Antibody edits against an Lcl C-terminal domain-containing protein

The target was the Lcl C-terminal domain-containing protein from Vitreoscilla filiformis: MLLGGGAVQAQAPEQSEASRFVYSASGDAVTDTKTGRTWRRCSAGQTWNGNSCIGSMALFTHDQAIAYAQTQAGWRLPTARELGSLVDRTRSKPAINVTAFPNTSSTGYWTSSTLVGYPDYAWSVYFFVGYVNASARSTNRLHVRLVR

The starting antibody Fv, numbered sequentially along each chain, was: VH: QVQLQQSDAELVKPGASVKISCKASGYLLSDDFMHWVKQKPEQGLEWIGYISLSDGKTKYNEKFKGKATLTADKSSSTAYMQLNSLTSEDSAVYFCKMQPYGYWGQGTTLTVSS VL: DIVMTQSQKFMSTSLGNRVSVTCKASQNVEDMLAWFQQKPGQSPKTLIYSFGLRASGVPDRFTGSGSGTDFTLTINNVQSEDLAEYFCQQNYIFSLTFGGGTKLEIK

Predicted complex (target, then binder):
């Protein structure tokens, strides 16, 4: 846990905005103090290399996203509310804190939130300007960011 | 930013048909939905239906089945709504709207002369 | 269908005040409720989309709160340009439904 801004630049800024995101000891996860949720910093398919998220971001149908999350003990697919809480309207392309979430795609990320009465659709968050969209679960292939 | 430009106001006779267009420009997602909404003076907003811009699938409010037909041309990023068998009850302003981030067209006023 | 109710059709306030516009859903819509502003003769403009997120370019004096069935749009430090009608909309299901609207007057 790095606080107060200093020589360790992955985590420890001095300003109140910097204190929102508190990094794990390994640096591969981040706790959002605004919500109390802990997130993987890398999109599924990428690897934390000690400094950033590297590699190709995986794309999933919704059922594949659910199945993938089930292989990740202690982690889950976020709800639309949870994932939307990461949207940073002061940024675009992507509309997210890219220091906390390096190399986040500006396209869609799946949520666990489905549409009542429309079981072929689930909510997704698109980070190019940050909005929630209904995406067809079997024909769209979107990214995943896990939460706990 | 996304912009939605609708076709001009229409004055038509009862029994005619009209086709209202909505051209999208700016950054668009392949899985966007275009919704159509009716607003009469001093009345609320009524959802007509949507069309998926990715695969052309439609869904209609039951009230508008047979009245409205939604189509899209992906190559021009334009959605269309055809209204058939027009009556004075169809006189309204019609909006296209991208869901869910709420970009609205400027509205197309339809007047069916009685 | 999900019925959206805005119990107050008219509200009046003065510049600088805080106002709250309420909206009630006939069933749980979780956080999937949007707010939009419509000025006379204009198309609606989205202020708040699902789960309380402000749309791009909307001042931070507009906030959305609530969940489930009861929702509030709060306008702090009301400005003269806020003279408009305010509508809620659920997007929990794709059959969109709208509140009847609340007209805000500024005296």
């Amino acid at each position: 846990m790095l606080l107060g801004g200093g020589a360790v630049q992955a985590q420890a800024p001095e300003q109140s905005e910097a204190s929102r995101f508190v990094y794990s000891a390994s640096g591969d996860a981040v706790t959002d103090t605004k919500t109390g949720r802990t997130w993987r910093r890398c999109s599924a398919g990428q690897t934390w290399n000690g400094n950033s998220c590297i590699g190709s971001m995986a794309l999933f149908t919704h059922d594949q996203a659910i199945a993938y999350a089930q292989t990740q003990a202690g982690w889950r697919l976020p709800t639309a509310r949870e994932l939307g809480s990461l949207v940073d309207r002061t940024r675009s392309k992507p509309a997210i804190n890219v220091t906390a979430f390096p190399n986040t795609s500006s396209t869609g990320y799946w949520t666990s939130s489905t549409l009542v009465g429309y079981p072929d659709y689930a909510w997704s968050v698109y980070f190019f300007v940050g909005y929630v969209n209904a995406s067809a679960r079997s024909t769209n292939r979107l990214h995943v960011r896990l939460v706990r | 930013q996304v912009q939605l430009q609708q076709s001009d106001a229409e004055l038509v006779k009862p029994g005619a048909s009209v086709k209202i267009s909505c051209k999208a420009s700016g950054y668009l997602l392949s899985d966007d939905f275009m919704h159509w909404v009716k607003q009469k003076p001093e009345q609320g907003l009524e959802w007509i239906g949507y069309i998926s811009l990715s695969d052309g699938k439609t869904k209609y409010n039951e009230k508008f089945k047979g009245k409205a037909t939604l189509t899209a041309d992906k190559s021009s990023s334009t959605a269309y709504m055809q209204l058939n068998s027009l009556t004075s009850e169809d006189s309204a302003v019609y909006f296209c709207k991208m869901q869910p981030y709420g970009y609205w067209g400027q509205g197309t006023t339809l007047t069916v002369s009685s | 269908d999900i019925v959206m109710t805005q119990s107050q059709k008219f509200m009046s306030t003065s510049l600088g005040n805080r106002v709250s516009v309420t909206c009630k859903a006939s069933q749980n819509v979780e956080d999937m409720l949007a707010w939009f502003q419509q000025k006379p003769g204009q198309s609606p403009k989205t202020l708040i989309y699902s789960f309380g997120l402000r749309a791009s370019g909307v001042p931070d004096r507009f906030t959305g709160s609530g969940s489930g069935t009861d929702f509030t749009l709060t306008i702090n430090n009301v400005q003269s340009e806020d003279l408009a009608e305010y509508f809620c909309q659920q997007n929990y299901i794709f059959s969109l439904t709208f509140g009847g609207g609340t007209k805000l007057e500024i005296k």

All structures here were modeled, so read every binding effect as a prediction rather than a measurement.

The first mutant combined heavy-chain P100A with light-chain F94L. Pro100, in CDR-H3, lay against target Val132 and Asn133, while Phe94, in CDR-L3, touched target Leu115, Trp123 and Ala134. Bottom line on P100A/F94L: much better predicted binding, and both were carried forward. Ala100 sat against target Tyr131 and Asn133, and Leu94 traded target Trp123 for Tyr118. Unlike proline, alanine has a backbone NH to offer a target strand, which may have helped, though the edits came together.

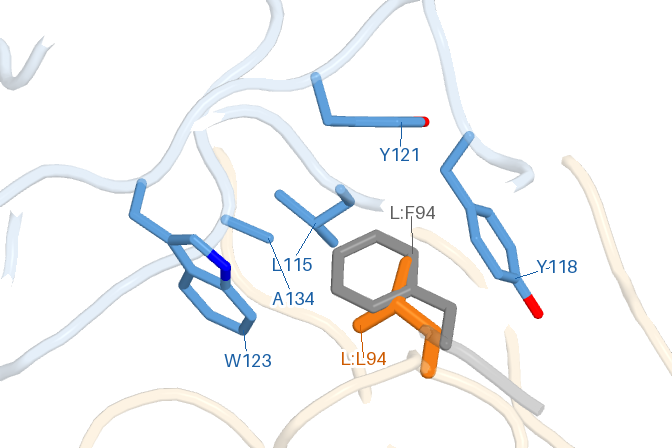
Light-chain F94L, old side chain gray and new one orange, with target Leu115, Tyr118, Tyr121, Trp123 and Ala134 in blue. In every panel, a dashed line is a polar contact in that particular model; the discussion ignores those that don't recur across predictions.

Next came heavy-chain F33L/Q99N. Phe33, in CDR-H1, rested on target Tyr121 and Ala134, and Gln99, in CDR-H3, only grazed target Trp123. With this pair, affinity was expected to fall, so it was dropped. Leu33 no longer reached Ala134, Asn99 made only glancing contacts, and heavy-chain Asp31 lost its hydrogen bonds to target Asn133 and Ser135. Removing the ring may have unsettled the loop.

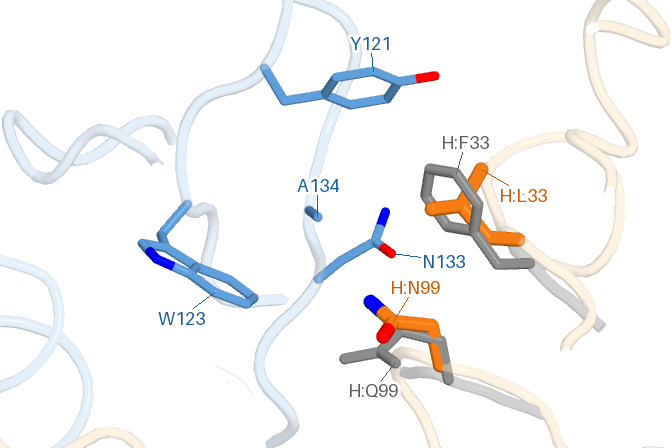
Heavy-chain F33L/Q99N with target Tyr121, Trp123, Asn133 and Ala134.

Light-chain M32W changed a CDR-L1 methionine that touched target Trp123. Its predicted affinity class was improved, and it joined the best design so far. Trp32 held on to Trp123 and also reached target Ala80 and Val132. The broad indole probably covered this hydrophobic patch, between a helix and the strands, more fully than a thin, flexible methionine could.

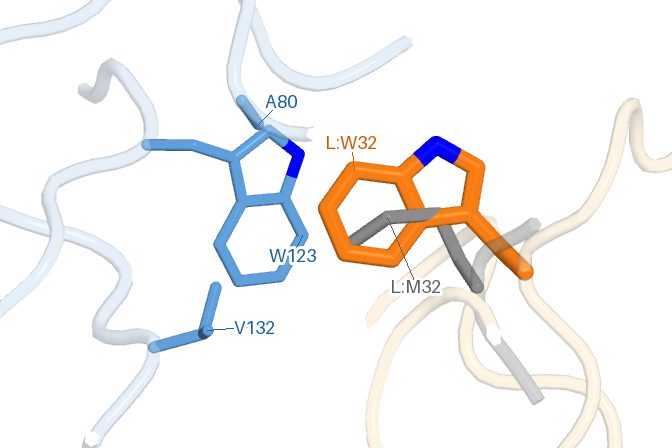
Light-chain M32W with target Ala80, Trp123 and Val132.

Heavy-chain Q99L put a hydrophobic side chain where glutamine had been brushing target Trp123. The bottom line was poorer predicted binding, and Gln99 stayed. Leu99 did settle against Trp123, but the light chain lost contacts with target Arg81 and Arg89. The local gain may have come at the price of shifting the other chain.

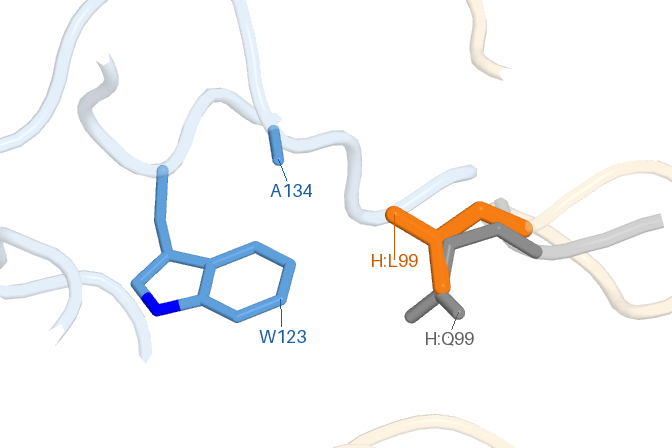
Heavy-chain Q99L with target Trp123 and Ala134.

Heavy-chain D31M was then paired with light-chain F51T. Asp31, in CDR-H1, hydrogen-bonded to target Asn133 and Ser135 and touched Asn140. Phe51, in CDR-L2, covered target Ala80, Arg81, Gly84 and Val132. Affinity was predicted to drop sharply, and neither edit was kept. No reliable bound structure emerged. Methionine is a poor hydrogen-bonding partner and threonine is far smaller than phenylalanine, so either could have been responsible.

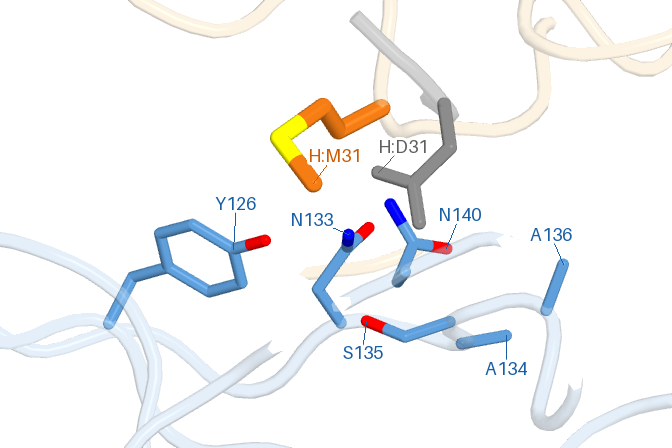
Heavy-chain D31M with target Tyr126, Asn133, Ala134, Ser135, Ala136 and Asn140.

Another mutant joined heavy-chain L29I to light-chain W32F. Leu29, in CDR-H1, contacted target Tyr126, Tyr131 and Asn133, while Trp32 spanned target Ala80, Trp123 and Val132. Computed affinity was compromised, and the pair was set aside. Ile29 kept only Tyr126, Phe32 kept only Trp123, and heavy-chain Tyr27 and Ala100 came off target Tyr131. Thinner coverage at either site could explain the loss.

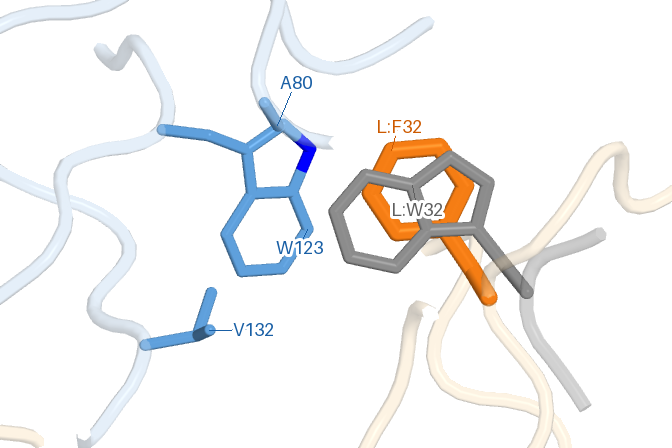
Light-chain W32F with target Ala80, Trp123 and Val132.

Heavy-chain L29I was also tried with light-chain I93T. Leu29 had the same partners as before, and Ile93, in CDR-L3, leaned on target Tyr118. The bottom line here was better predicted binding, so both edits went forward. Ile29 touched target Tyr126 and Tyr131, Thr93 skimmed target Val116 and Tyr118, and heavy-chain Tyr103 gained a hydrogen bond to Tyr131. Threonine may suit a lightly buried position. The result also cast suspicion on W32F in the previous mutant, without showing that L29I itself helped.

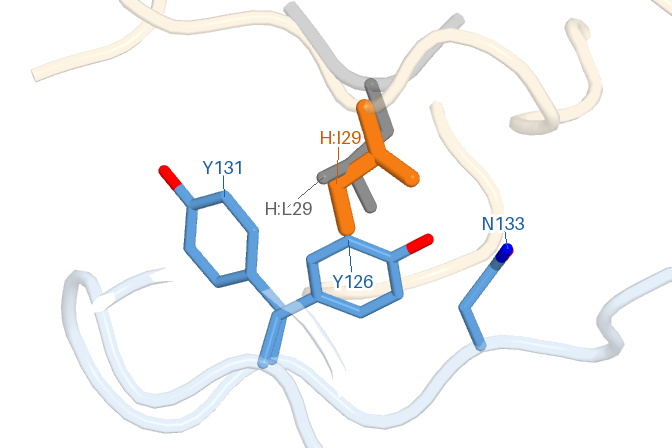
Heavy-chain L29I, with the old binder laid onto the new pose, beside target Tyr126, Tyr131 and Asn133.

In heavy-chain K59I/A100F, the first edit replaced a CDR-H2 lysine that hydrogen-bonded to target Tyr118. The second replaced Ala100, which nestled against target Tyr131 and Asn133 and made a backbone-to-backbone hydrogen bond with target Val132. Affinity was expected to decrease greatly, and both were discarded. The complex could not be modeled with confidence. A phenyl ring may not fit where two backbones come so close, although isoleucine also removed a hydrogen-bond donor.

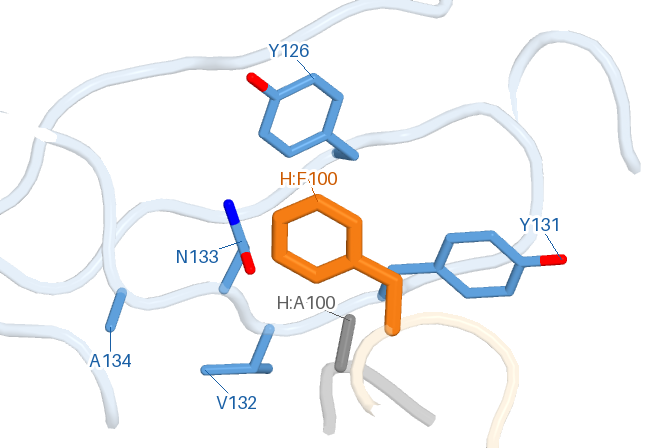
Heavy-chain A100F, with the mutant laid onto the earlier design's pose, beside target Tyr126, Tyr131, Val132, Asn133 and Ala134.

Light-chain L94F restored the original residue where leucine touched target Leu115, Tyr118 and Ala134. Predicted affinity fell into the compromised class, and Leu94 remained. Phe94 kept those partners and added target Trp123, but hydrogen bonds from light-chain Ser95 to Tyr118 and heavy-chain Tyr103 to target Tyr131 were lost. The larger ring probably nudged its surroundings out of place. This single edit suggested that F94L had contributed to the first gain.

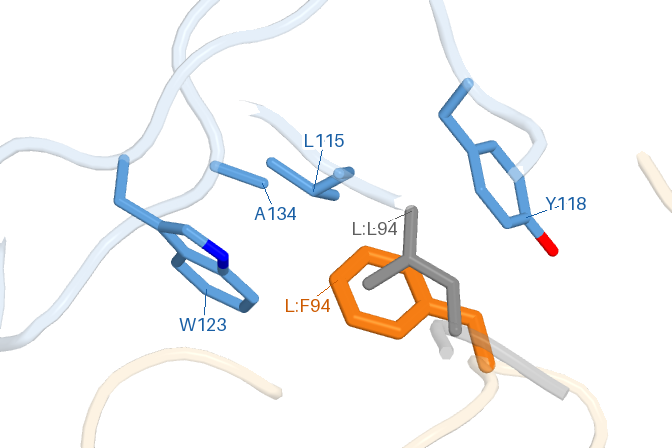
Light-chain L94F with target Leu115, Tyr118, Trp123 and Ala134.

Heavy-chain F33W came with light-chain R54P. Phe33 lay on target Tyr121 and Ala134, and Arg54, in CDR-L2, pressed against the similarly charged target Arg89. The upshot was improved predicted binding, and both entered the best design so far. Trp33 kept both partners and hydrogen-bonded to the Ala134 backbone, which a phenyl ring cannot do. Pro54 still touched Arg89, without the positive charge. Heavy-chain Asp31, Tyr50 and Asp55 gained hydrogen bonds to target Asn140, Tyr118 and Tyr121, respectively, while others to Tyr118 disappeared. Either edit could plausibly have helped.

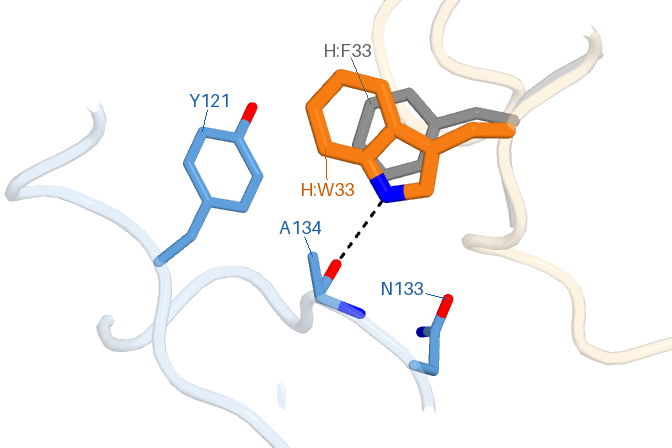
Heavy-chain F33W with target Tyr121, Asn133 and Ala134.

The next mutant carried heavy-chain A100V and light-chain Y49M. Ala100 still sat tight against target Tyr131, Val132 and Asn133, and the framework residue Tyr49 touched target Gly130 and hydrogen-bonded to its backbone. Affinity was predicted to decline steeply, so neither stayed. Each new residue touched Tyr131, but the hydrogen bonds to Val132 and Gly130 were both gone. Branched valine may have held the strand away, and methionine lacks tyrosine's hydroxyl.

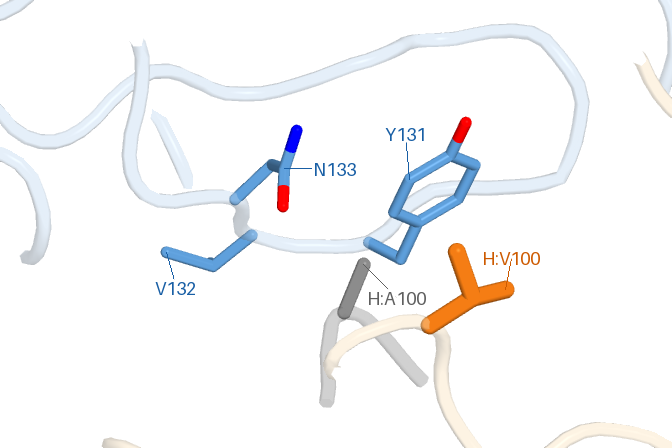
Heavy-chain A100V with target Tyr131, Val132 and Asn133.

Heavy-chain D31N neutralized the aspartate that hydrogen-bonded to target Asn133, Ser135 and Asn140. The predicted affinity class was essentially unaltered, and Asp31 was retained. Asn31 preserved those bonds and added one to target Tyr126, while contacts with target Tyr121 and Arg81 were lost elsewhere. Hydrogen bonding seemed to matter more than charge at this neutral polar patch.

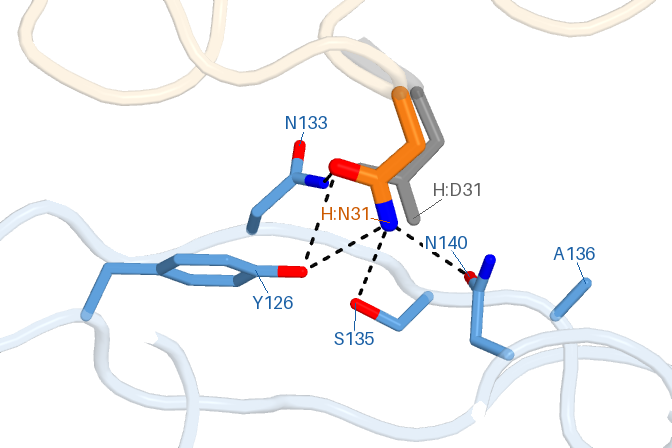
Heavy-chain D31N with target Tyr126, Asn133, Ser135, Ala136 and Asn140.

Heavy-chain A100L, on its own, changed the alanine beside target Tyr131 and Asn133 whose backbone paired with target Val132. Bottom line on A100L: far poorer predicted binding, so it was rejected. No dependable pose was found. Together with the phenylalanine and valine mutants, this pointed to very little room beside the target strand.

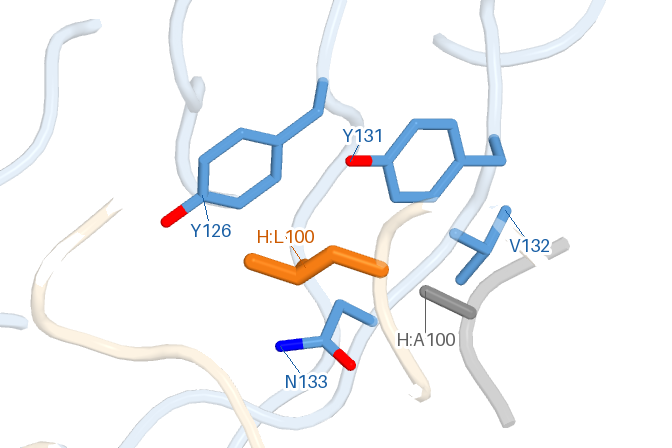
Heavy-chain A100L with target Tyr126, Tyr131, Val132 and Asn133.

Heavy-chain D32N altered a CDR-H1 aspartate in faint contact with target Asn133. Affinity was expected to stay about where it was, and the edit was not adopted. Asn32 was just as peripheral, and the loss of a salt bridge between light-chain Glu30 and target Arg81 had no evident cost.

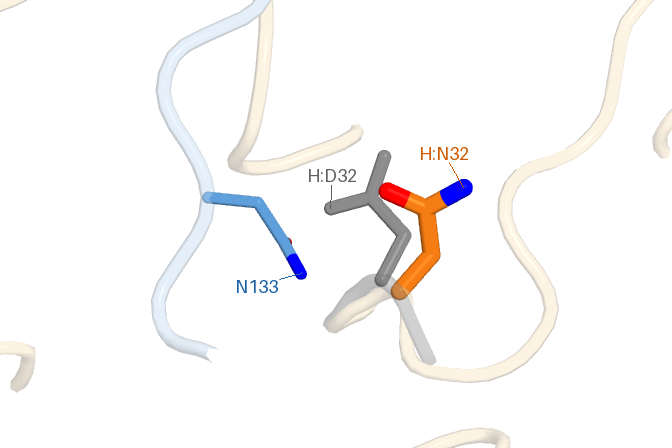
Heavy-chain D32N with target Asn133.

Heavy-chain S52R was combined with light-chain L53V. Ser52, in CDR-H2, grazed target Tyr121, and Leu53, in CDR-L2, lightly touched target Gly84, Gly130 and Val132. Modeled affinity was severely compromised, and both were left out. Arg52 merely skimmed target Tyr121 and Ala136, Val53 had no consistent partner, and heavy-chain Asp31 and Asp55 lost their bonds to target Asn140 and Tyr121. Arginine's bulk may have disturbed its neighbors, but such light contacts did not fully explain so large a drop.

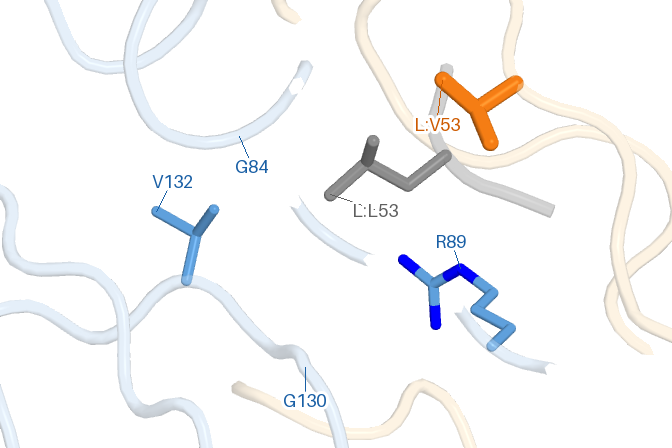
Light-chain L53V with target Gly84, Arg89, Gly130 and Val132.

Light-chain W32M/A55E changed the tryptophan lying on target Trp123 and Val132, and a CDR-L2 alanine whose backbone hydrogen-bonded to target Arg89. The bottom line was much weaker predicted binding, and the pair was dropped. Met32 kept the same partners, and Glu55 formed a salt bridge with Arg89 and a hydrogen bond to target Tyr131. However, heavy-chain Ala100 lost its backbone bond to Val132, and heavy-chain Tyr27 left Tyr131. Methionine had already fared worse than tryptophan here, and glutamate may also have displaced the heavy chain.

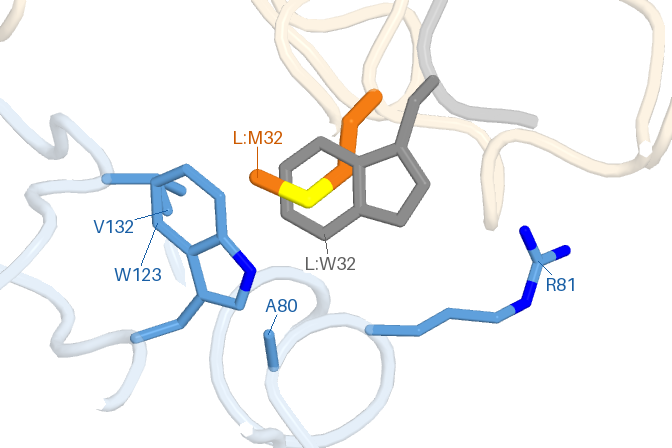
Light-chain W32M with target Ala80, Arg81, Trp123 and Val132.

The best design overall carried heavy-chain L29I/F33W/P100A and light-chain M32W/R54P/I93T/F94L. It had a confidently modeled interface and was predicted to bind far better than the start. Its sequence was: VH: QVQLQQSDAELVKPGASVKISCKASGYLISDDWMHWVKQKPEQGLEWIGYISLSDGKTKYNEKFKGKATLTADKSSSTAYMQLNSLTSEDSAVYFCKMQAYGYWGQGTTLTVSS VL: DIVMTQSQKFMSTSLGNRVSVTCKASQNVEDWLAWFQQKPGQSPKTLIYSFGLPASGVPDRFTGSGSGTDFTLTINNVQSEDLAEYFCQQNYTLSLTFGGGTKLEIK

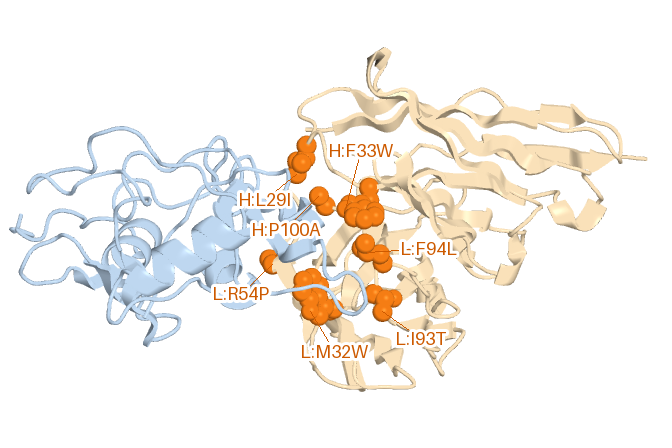
The whole final complex, with the target pale blue, the binder pale orange and the side chains that differ from the start as orange spheres.

The predictions favored a close fit along the target strand from Gly130 to Ser135. That meant a small alanine at heavy-chain 100, backbone-bonded to target Val132, with heavy-chain Tyr27, Ile29, Tyr101 and Tyr103 gathered around target Tyr131. Heavy-chain 31 suited a short polar residue, aspartate or asparagine, facing target Asn133, Ser135 and Asn140. The best design had tryptophan at heavy-chain 33, against target Tyr121 and Ala134, and at light-chain 32, over target Trp123 and Val132. Leucine was preferred to phenylalanine at light-chain 94, beside target Leu115 and Tyr118.

The models also supported keeping light-chain Tyr49 at target Gly130, light-chain Phe51 against the target helix, and an uncharged light-chain 54 near target Arg89, though these were only changed in pairs. They argued against anything larger than alanine at heavy-chain 100, against replacing heavy-chain Gln99 with leucine, and against shrinking the interface aromatics at heavy-chain 33 and light-chain 32. Above all, they disfavored gaining a local contact at the expense of the hydrogen bonds along the target strand.